The chemical problem at this site on the TerB family tellurite resistance protein from Paludibacter is one of mixed character. A short loop between helices presents backbone groups and an aromatic ring amid charged side chains, and a binder has to accommodate all of them. The structures and binding outcomes described here are in silico predictions, and none was measured.

Target sequence: MERRDYLEKEIEKMRAVLQKILRLRVDKEEEVREIISTELLHYFNITLPQLQQMSENDFECFIQGKNTSLLEYLGNLLYASTLPEAPLSDMDRLSLKKAIFVWNMWEHKTKTFDPEQQAIKNKVLALLNESSTEL

Starting minibinder, 83 residues: DDDDTLVLRYGPSRFELSKRGAGGRYPSAREIRNFLRGADDASTLRAFIRFFEEFIDEDDDDDDDDDDRRRLERILRELRRAA

Predicted starting complex, target first:
Amino acid sequence: MERRDYLEKEIEKMRAVLQKILRLRVDKEEEVREIISTELLHYFNITLPQLQQMSENDFECFIQGKNTSLLEYLGNLLYASTLPEAPLSDMDRLSLKKAIFVWNMWEHKTKTFDPEQQAIKNKVLALLNESSTEL
Amino acid sequence: DDDDTLVLRYGPSRFELSKRGAGGRYPSAREIRNFLRGADDASTLRAFIRFFEEFIDEDDDDDDDDDDRRRLERILRELRRAA
């Protein structure tokens, strides 16, 4: 009982943070960055630069054993940390590749297809491909 | 239990589908397209087809019933035709 109520409250907090980020995203980039840094430290004990610099193998090990709500949240925080517009910065490119990877792992582990998440993935993949086409 | 069920999630809506038909049913292609209609994107339908193919392949060939396999193959053909 206590444990279930605690988990539900944490999930609600995560949703509220993501909604707050959406409202602030256009006008308050510094505030959004601070919120994301706080969430990454709180739930994952890591900084955004540390995540961006991880190799694929290190990132896969890092996310191994995390529950599926945390996997989804990590992908959403990585995406929210970027300006998903061409041209992508090198750091945003790293964050978006990791967001795709962890969203795909979430989908596989939960056997859940979410068309809204897929629409975001489609946009991100198009952006990643555009940047790789032009030097 | 969870391995035999796929979930379609759209906002607050959730639609669970059993691939074995025990107590549940396989989705029709029409039901899947109706649920995905909010996305209204050919790329999303093609991504769902890949997801559905992978989900079916993970069944490890339980060999329960040729009717179940035929039904899944029909659904795939209809989805592919719509894509």

In the starting model, the binder's first strand paired with the target's K111–D114 loop through backbone hydrogen bonds from V7 and R9. The binder's first two helices lay against target F113, P115 and their neighbours. Each round mutated the parent, meaning the best design up to that point.

## Round 1: F48->I

F48, in the binder's second helix, rested against target F113. Due to F48->I, the predicted interaction was severely undermined. I48 still reached F113, but binder L8 and L36 lost it, while binder F35 met target P115. The smaller, branched side chain probably failed to support the cluster around the target's ring.

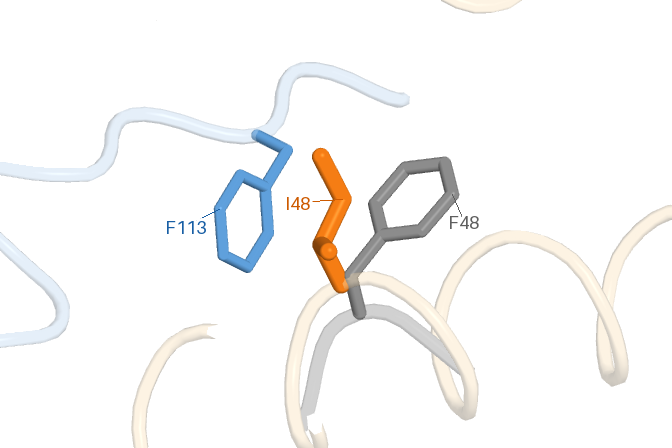
Close-up of F48->I and target F113, with the old side chain gray, the new one orange and target residues blue. In every panel, a dashed line is a polar contact in that particular model; the discussion ignores those that don't recur across predictions.

## Round 2: L36->A

L36, in the first helix, covered target F113 and P115. Applied to the parent, L36->A disfavored predicted binding. Alanine reached neither residue, and binder Y10 lost target E116, although binder F35 gained P115. A methyl group was probably too short to cover this nonpolar patch.

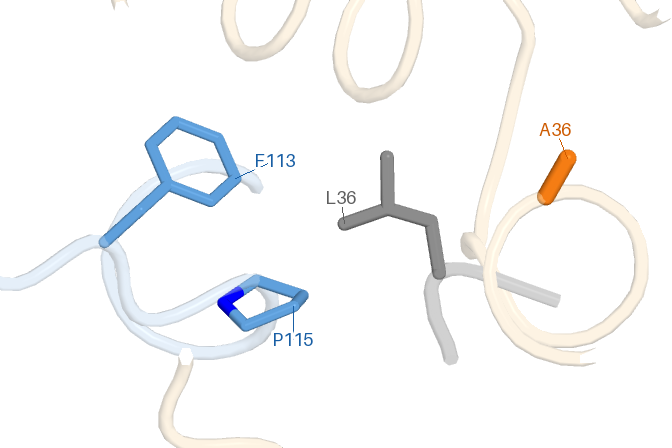
Close-up of L36->A with target F113 and P115.

## Round 3: D2->M

D2, in the N-terminal loop, had no persistent contact with the target. Modelled binding after D2->M was on par with that of the parent, which was retained. Methionine found no partner either, suggesting that this position was too peripheral for its charge to matter.

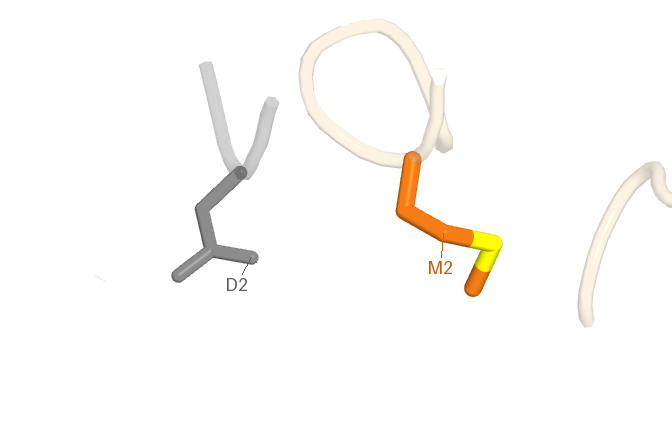
Close-up of D2->M, with the old binder laid onto the new pose and no target residue near enough to draw.

## Round 4: T44->V

T44, in the second helix, touched target F113, P115 and Q118 and hydrogen-bonded to target N122. Under T44->V, the predicted affinity moved upward, and the variant became the parent. Valine kept the packing and added target A119, while binder S43 took over the bond to N122. Exchanging a hydroxyl for a methyl of similar size probably suited these largely nonpolar surroundings.

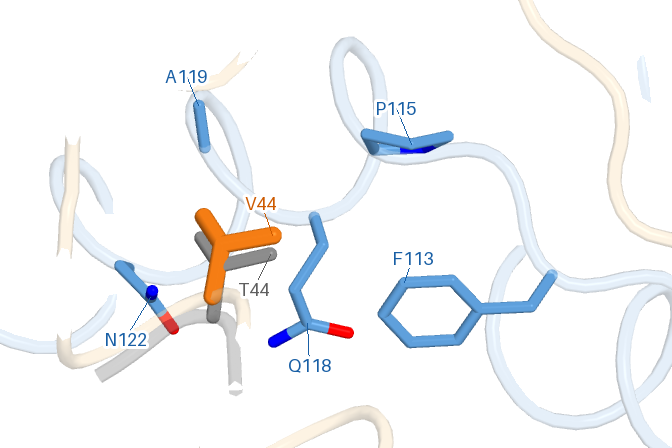
Close-up of T44->V with target F113, P115, Q118, A119 and N122.

## Round 5: D3->P and D40->G

Both aspartates lay in loops, where D3 grazed target K111 and D40 had no lasting partner. Introduced together, D3->P and D40->G gave an improved computed affinity, and both were carried forward. The mutated positions gained no contacts, but binder L8 and A39 now met target P115, and binder R9 met target T112. Altered loop geometry or reduced negative charge may have helped the binder settle, though neither mutation can be credited alone.

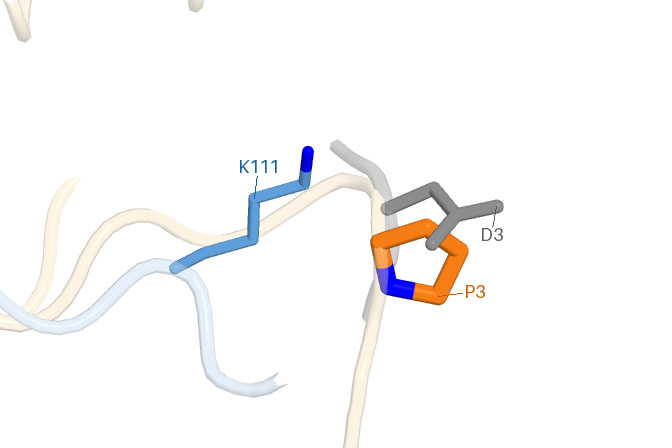
Close-up of D3->P with target K111.

## Round 6: L8->N

L8, on the first strand, lay against target F113 and P115. For the L8->N variant, the interface was predicted to bind far worse. Asparagine held neither residue, and the binder shifted. Binder V7 lost its backbone bonds to the target loop, while binder R14 moved in beside target E72, W106 and T112. A polar amide probably could not replace the leucine packing that kept the strand in place.

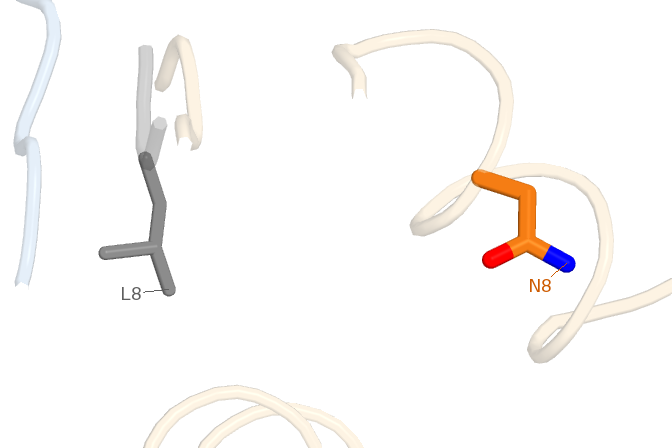
Close-up of L8->N, with the old binder laid onto the new pose and no target residue near enough to draw.

## Round 7: F35->A

F35, in the first helix, made no consistent target contact in the parent. Due to F35->A, the modelled interaction was reinforced, and this became the new parent. Alanine only brushed target P115. Binder R9 traded packing against target T112 for D114, and binder A39 replaced Y10 against target E116. Removing the ring may have let the helix sit more comfortably, but these small changes do not establish a cause.

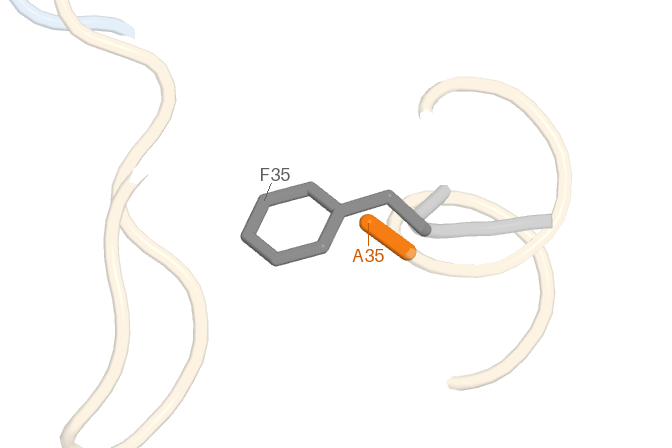
Close-up of F35->A, with no target residue near enough to draw.

## Round 8: Y10->P and L36->M

Y10, on the first strand, touched target P115, and L36 touched both F113 and P115. Applied to the parent, Y10->P with L36->M strongly disfavored predicted binding. Methionine kept the leucine's contacts, whereas proline had none, and the binder slipped as in round 6, losing the V7 pairing. Proline lacks a backbone NH and fits strands poorly, making it the likelier cause, although it was not tested alone.

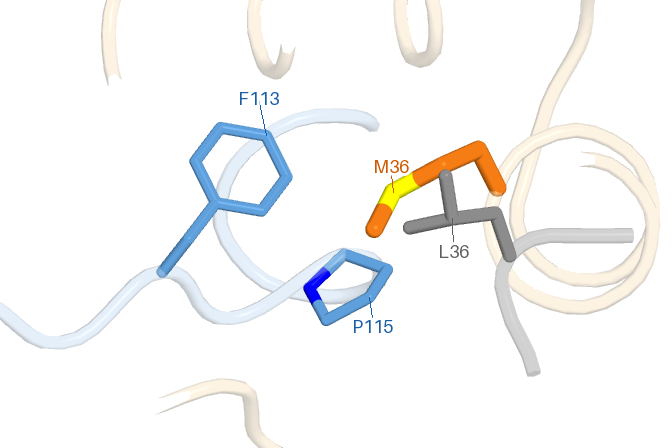
Close-up of L36->M with target F113 and P115.

## Round 9: T5->L

T5, on the first strand, made only glancing contact with target K111. Predicted binding after T5->L was far worse than that of the parent. Leucine grazed K111 just as threonine had, so the contacts do not explain the loss. Threonine's preference for strand geometry is one possibility.

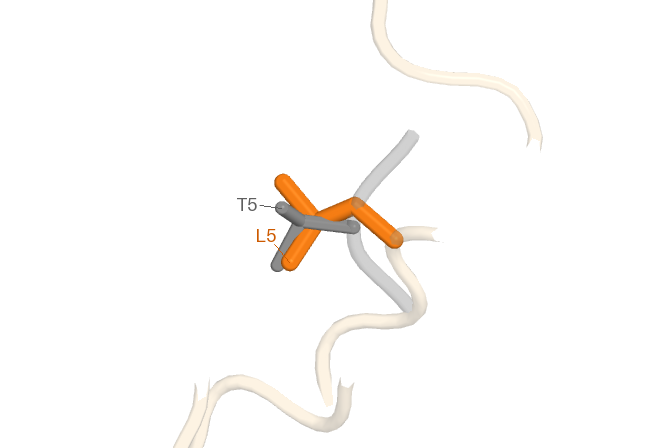
Close-up of T5->L, with no target residue near enough to draw.

## Round 10: T5->K and Y10->F

T5 skimmed target K111, and Y10 rested on target P115. Under T5->K and Y10->F, the computed affinity moved downward. Lysine still skimmed K111, but phenylalanine had only slight contact with P115. Binder R9 lost its packing against target D114, while binder V44 gained target Q118. Either mutation could be responsible, though the result again fits a preference for threonine at position 5.

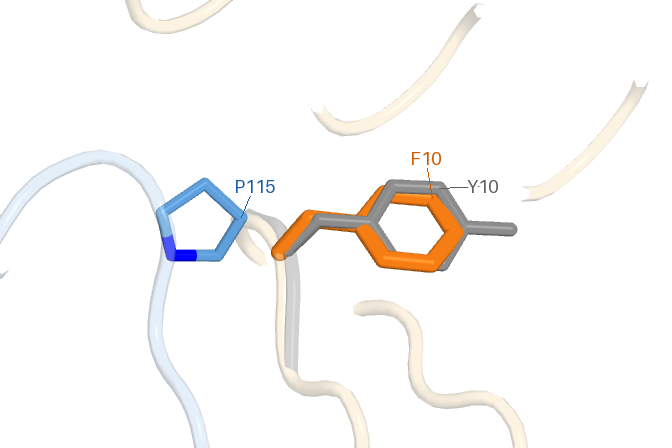
Close-up of Y10->F with target P115.

## Round 11: V44->F

V44 sat against target F113, P115 and A119. Introduced into the binder, V44->F gave a severely compromised predicted affinity. The ring kept P115 and A119 but lost F113, and binder L36, A39 and S43 lost target P115, E116 and N122, respectively. New contacts from binder D1 to target T68 and binder F55 to target K111 did not compensate. A space that accepted threonine and valine was probably too tight for phenylalanine.

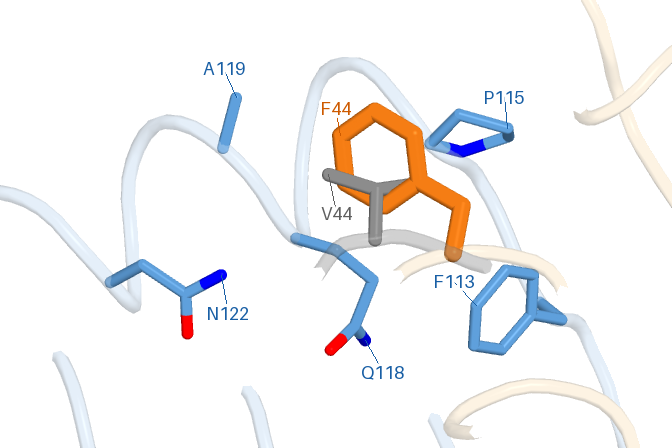
Close-up of V44->F with target F113, P115, Q118, A119 and N122.

## Round 12: D2->S and L6->Y

D2 in the loop and L6 on the strand both lightly touched target K111. For the variant with D2->S and L6->Y, the interface was modelled to bind far worse. Serine lost K111 and tyrosine leaned against it, but the binder slid as in rounds 6 and 8, with the V7 pairing gone. Since position 2 had tolerated methionine in an earlier parent, the bulky tyrosine is the more plausible, if unproven, cause.

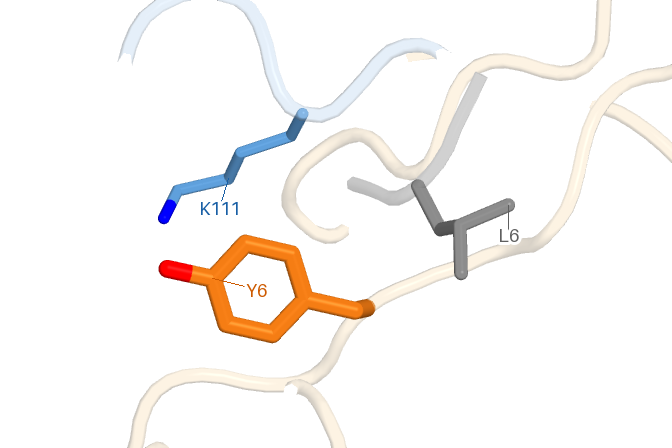
Close-up of L6->Y with target K111, with the old binder laid onto the new pose.

## Round 13: E58->D

E58, in a binder loop, formed a salt bridge with target K111. Under E58->D, the predicted interaction was essentially undisturbed, and the parent was kept. Aspartate preserved the bridge, while binder V44 gained target Q118 and binder A39 lost target E116. The flexible lysine could presumably reach either acid.

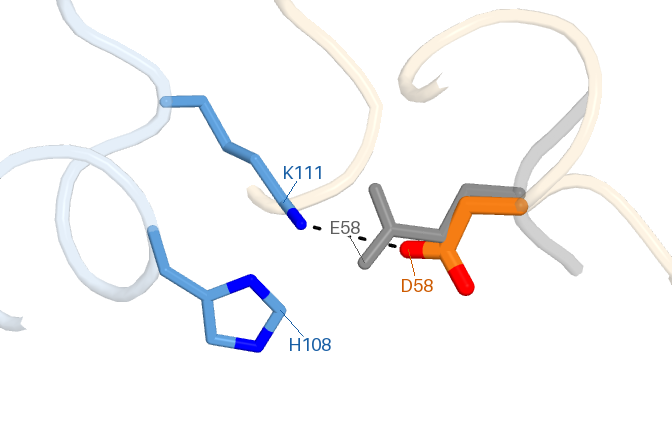
Close-up of E58->D with target H108 and K111.

## Round 14: F48->Y and F51->M

In the second helix, F48 touched target F113, and F51 spanned target E107, K111, T112 and F113. Applied to the parent, F48->Y with F51->M heavily disfavored predicted binding. The complex could not be modelled reliably, so no new contacts can be described. Burying a hydroxyl, removing a broad ring, or both may have disrupted the packing around F113.

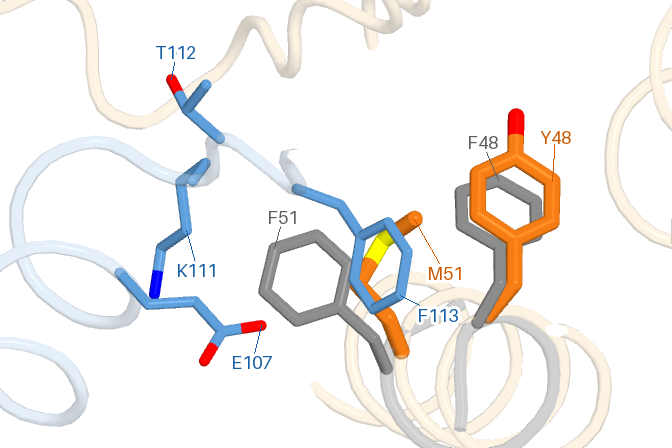
Close-up of F48->Y and F51->M with target E107, K111, T112 and F113, with the variant laid onto the earlier design's pose.

## Round 15: S43->G

S43, in the second helix, hydrogen-bonded to target N122. Computed binding after S43->G was about level with that of the parent, which stayed in place. Glycine scarcely reached N122, but binder D41 picked up the hydrogen bond and also touched target A119. This polar contact at the rim appeared to be transferable between neighbours.

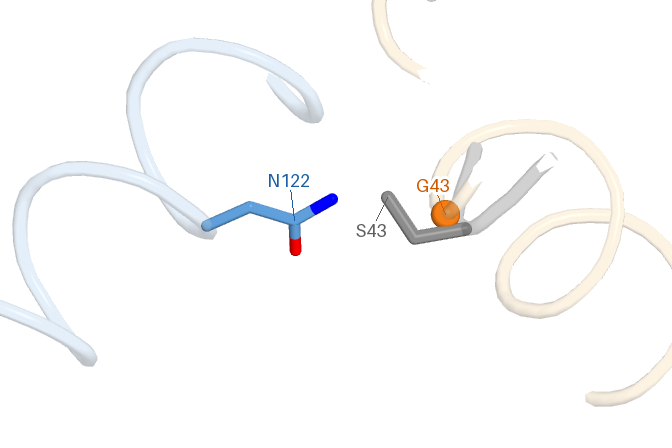
Close-up of S43->G with target N122.

## Round 16: R9->V and L36->G

R9 formed salt bridges with target E72 and D114, lay against W106 and bonded to the F113 backbone. L36 covered target F113 and P115. Under R9->V and L36->G, the predicted affinity fell sharply. Valine kept the backbone bond and some D114 contact but lost the salt bridges and W106, while glycine touched nothing. Both losses probably mattered, although only the shortening of L36 had been tested separately.

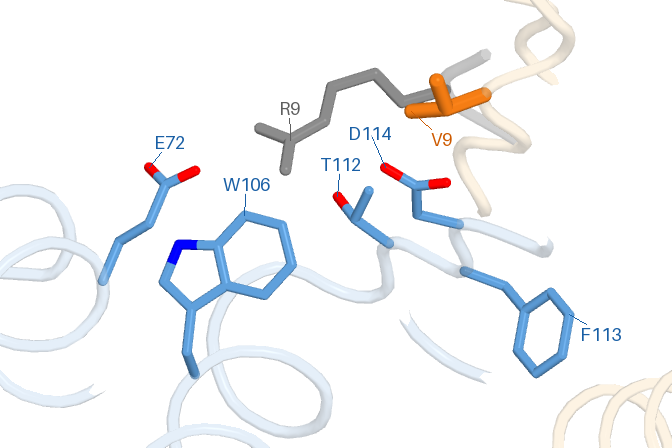
Close-up of R9->V with target E72, W106, T112, F113 and D114.

## Round 17: P3->I

P3, in the N-terminal loop, brushed target K111. Introduced into the binder, P3->I gave a compromised predicted affinity. Isoleucine made no lasting contact, and binder R9 and Y10 lost their packing against target D114 and P115, respectively. Proline may have helped by restraining the backbone leading into the strand.

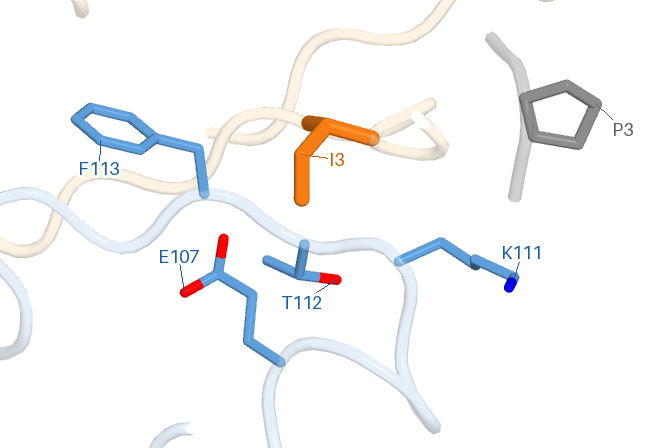
Close-up of P3->I with target E107, K111, T112 and F113, with the old binder laid onto the new pose.

## The resulting design

The best design was the one from round 7, carrying D3->P, F35->A, D40->G and T44->V. It was predicted to bind far better than the start, with a confidently modelled interface.

Final sequence: DDPDTLVLRYGPSRFELSKRGAGGRYPSAREIRNALRGAGDASVLRAFIRFFEEFIDEDDDDDDDDDDRRRLERILRELRRAA

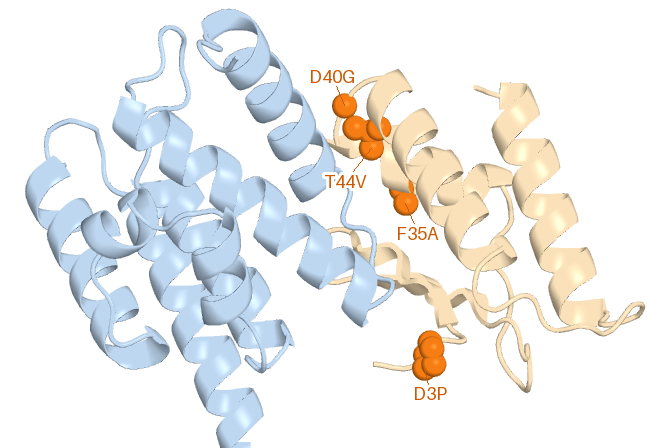
The whole final complex, with the target pale blue, the binder pale orange and side chains that differ from the start as orange spheres.

## What the target wants

The predictions favored a binder strand paired with the backbone of target K111 and F113 through V7 and R9, with the arginine also reaching target E72, W106 and D114. Around target F113 and P115, they favored closely fitted nonpolar side chains: leucines at binder positions 8 and 36, valine at 44 and phenylalanine at 48. F51 and Y10 extended this surface, though they, like R9, were only mutated in pairs.

At the margins, the predictions favored threonine at binder position 5, proline at 3 and alanine at 35, with glycine at 40 supported only alongside the proline. Either acid served at 58, and positions 2 and 43 showed some tolerance. The changes to avoid were a polar side chain at 8, truncation at 36, a large ring at 44 and isoleucine at 48. Proline or added bulk within the pairing strand also looked risky, since both appeared in variants that lost the V7 backbone pairing.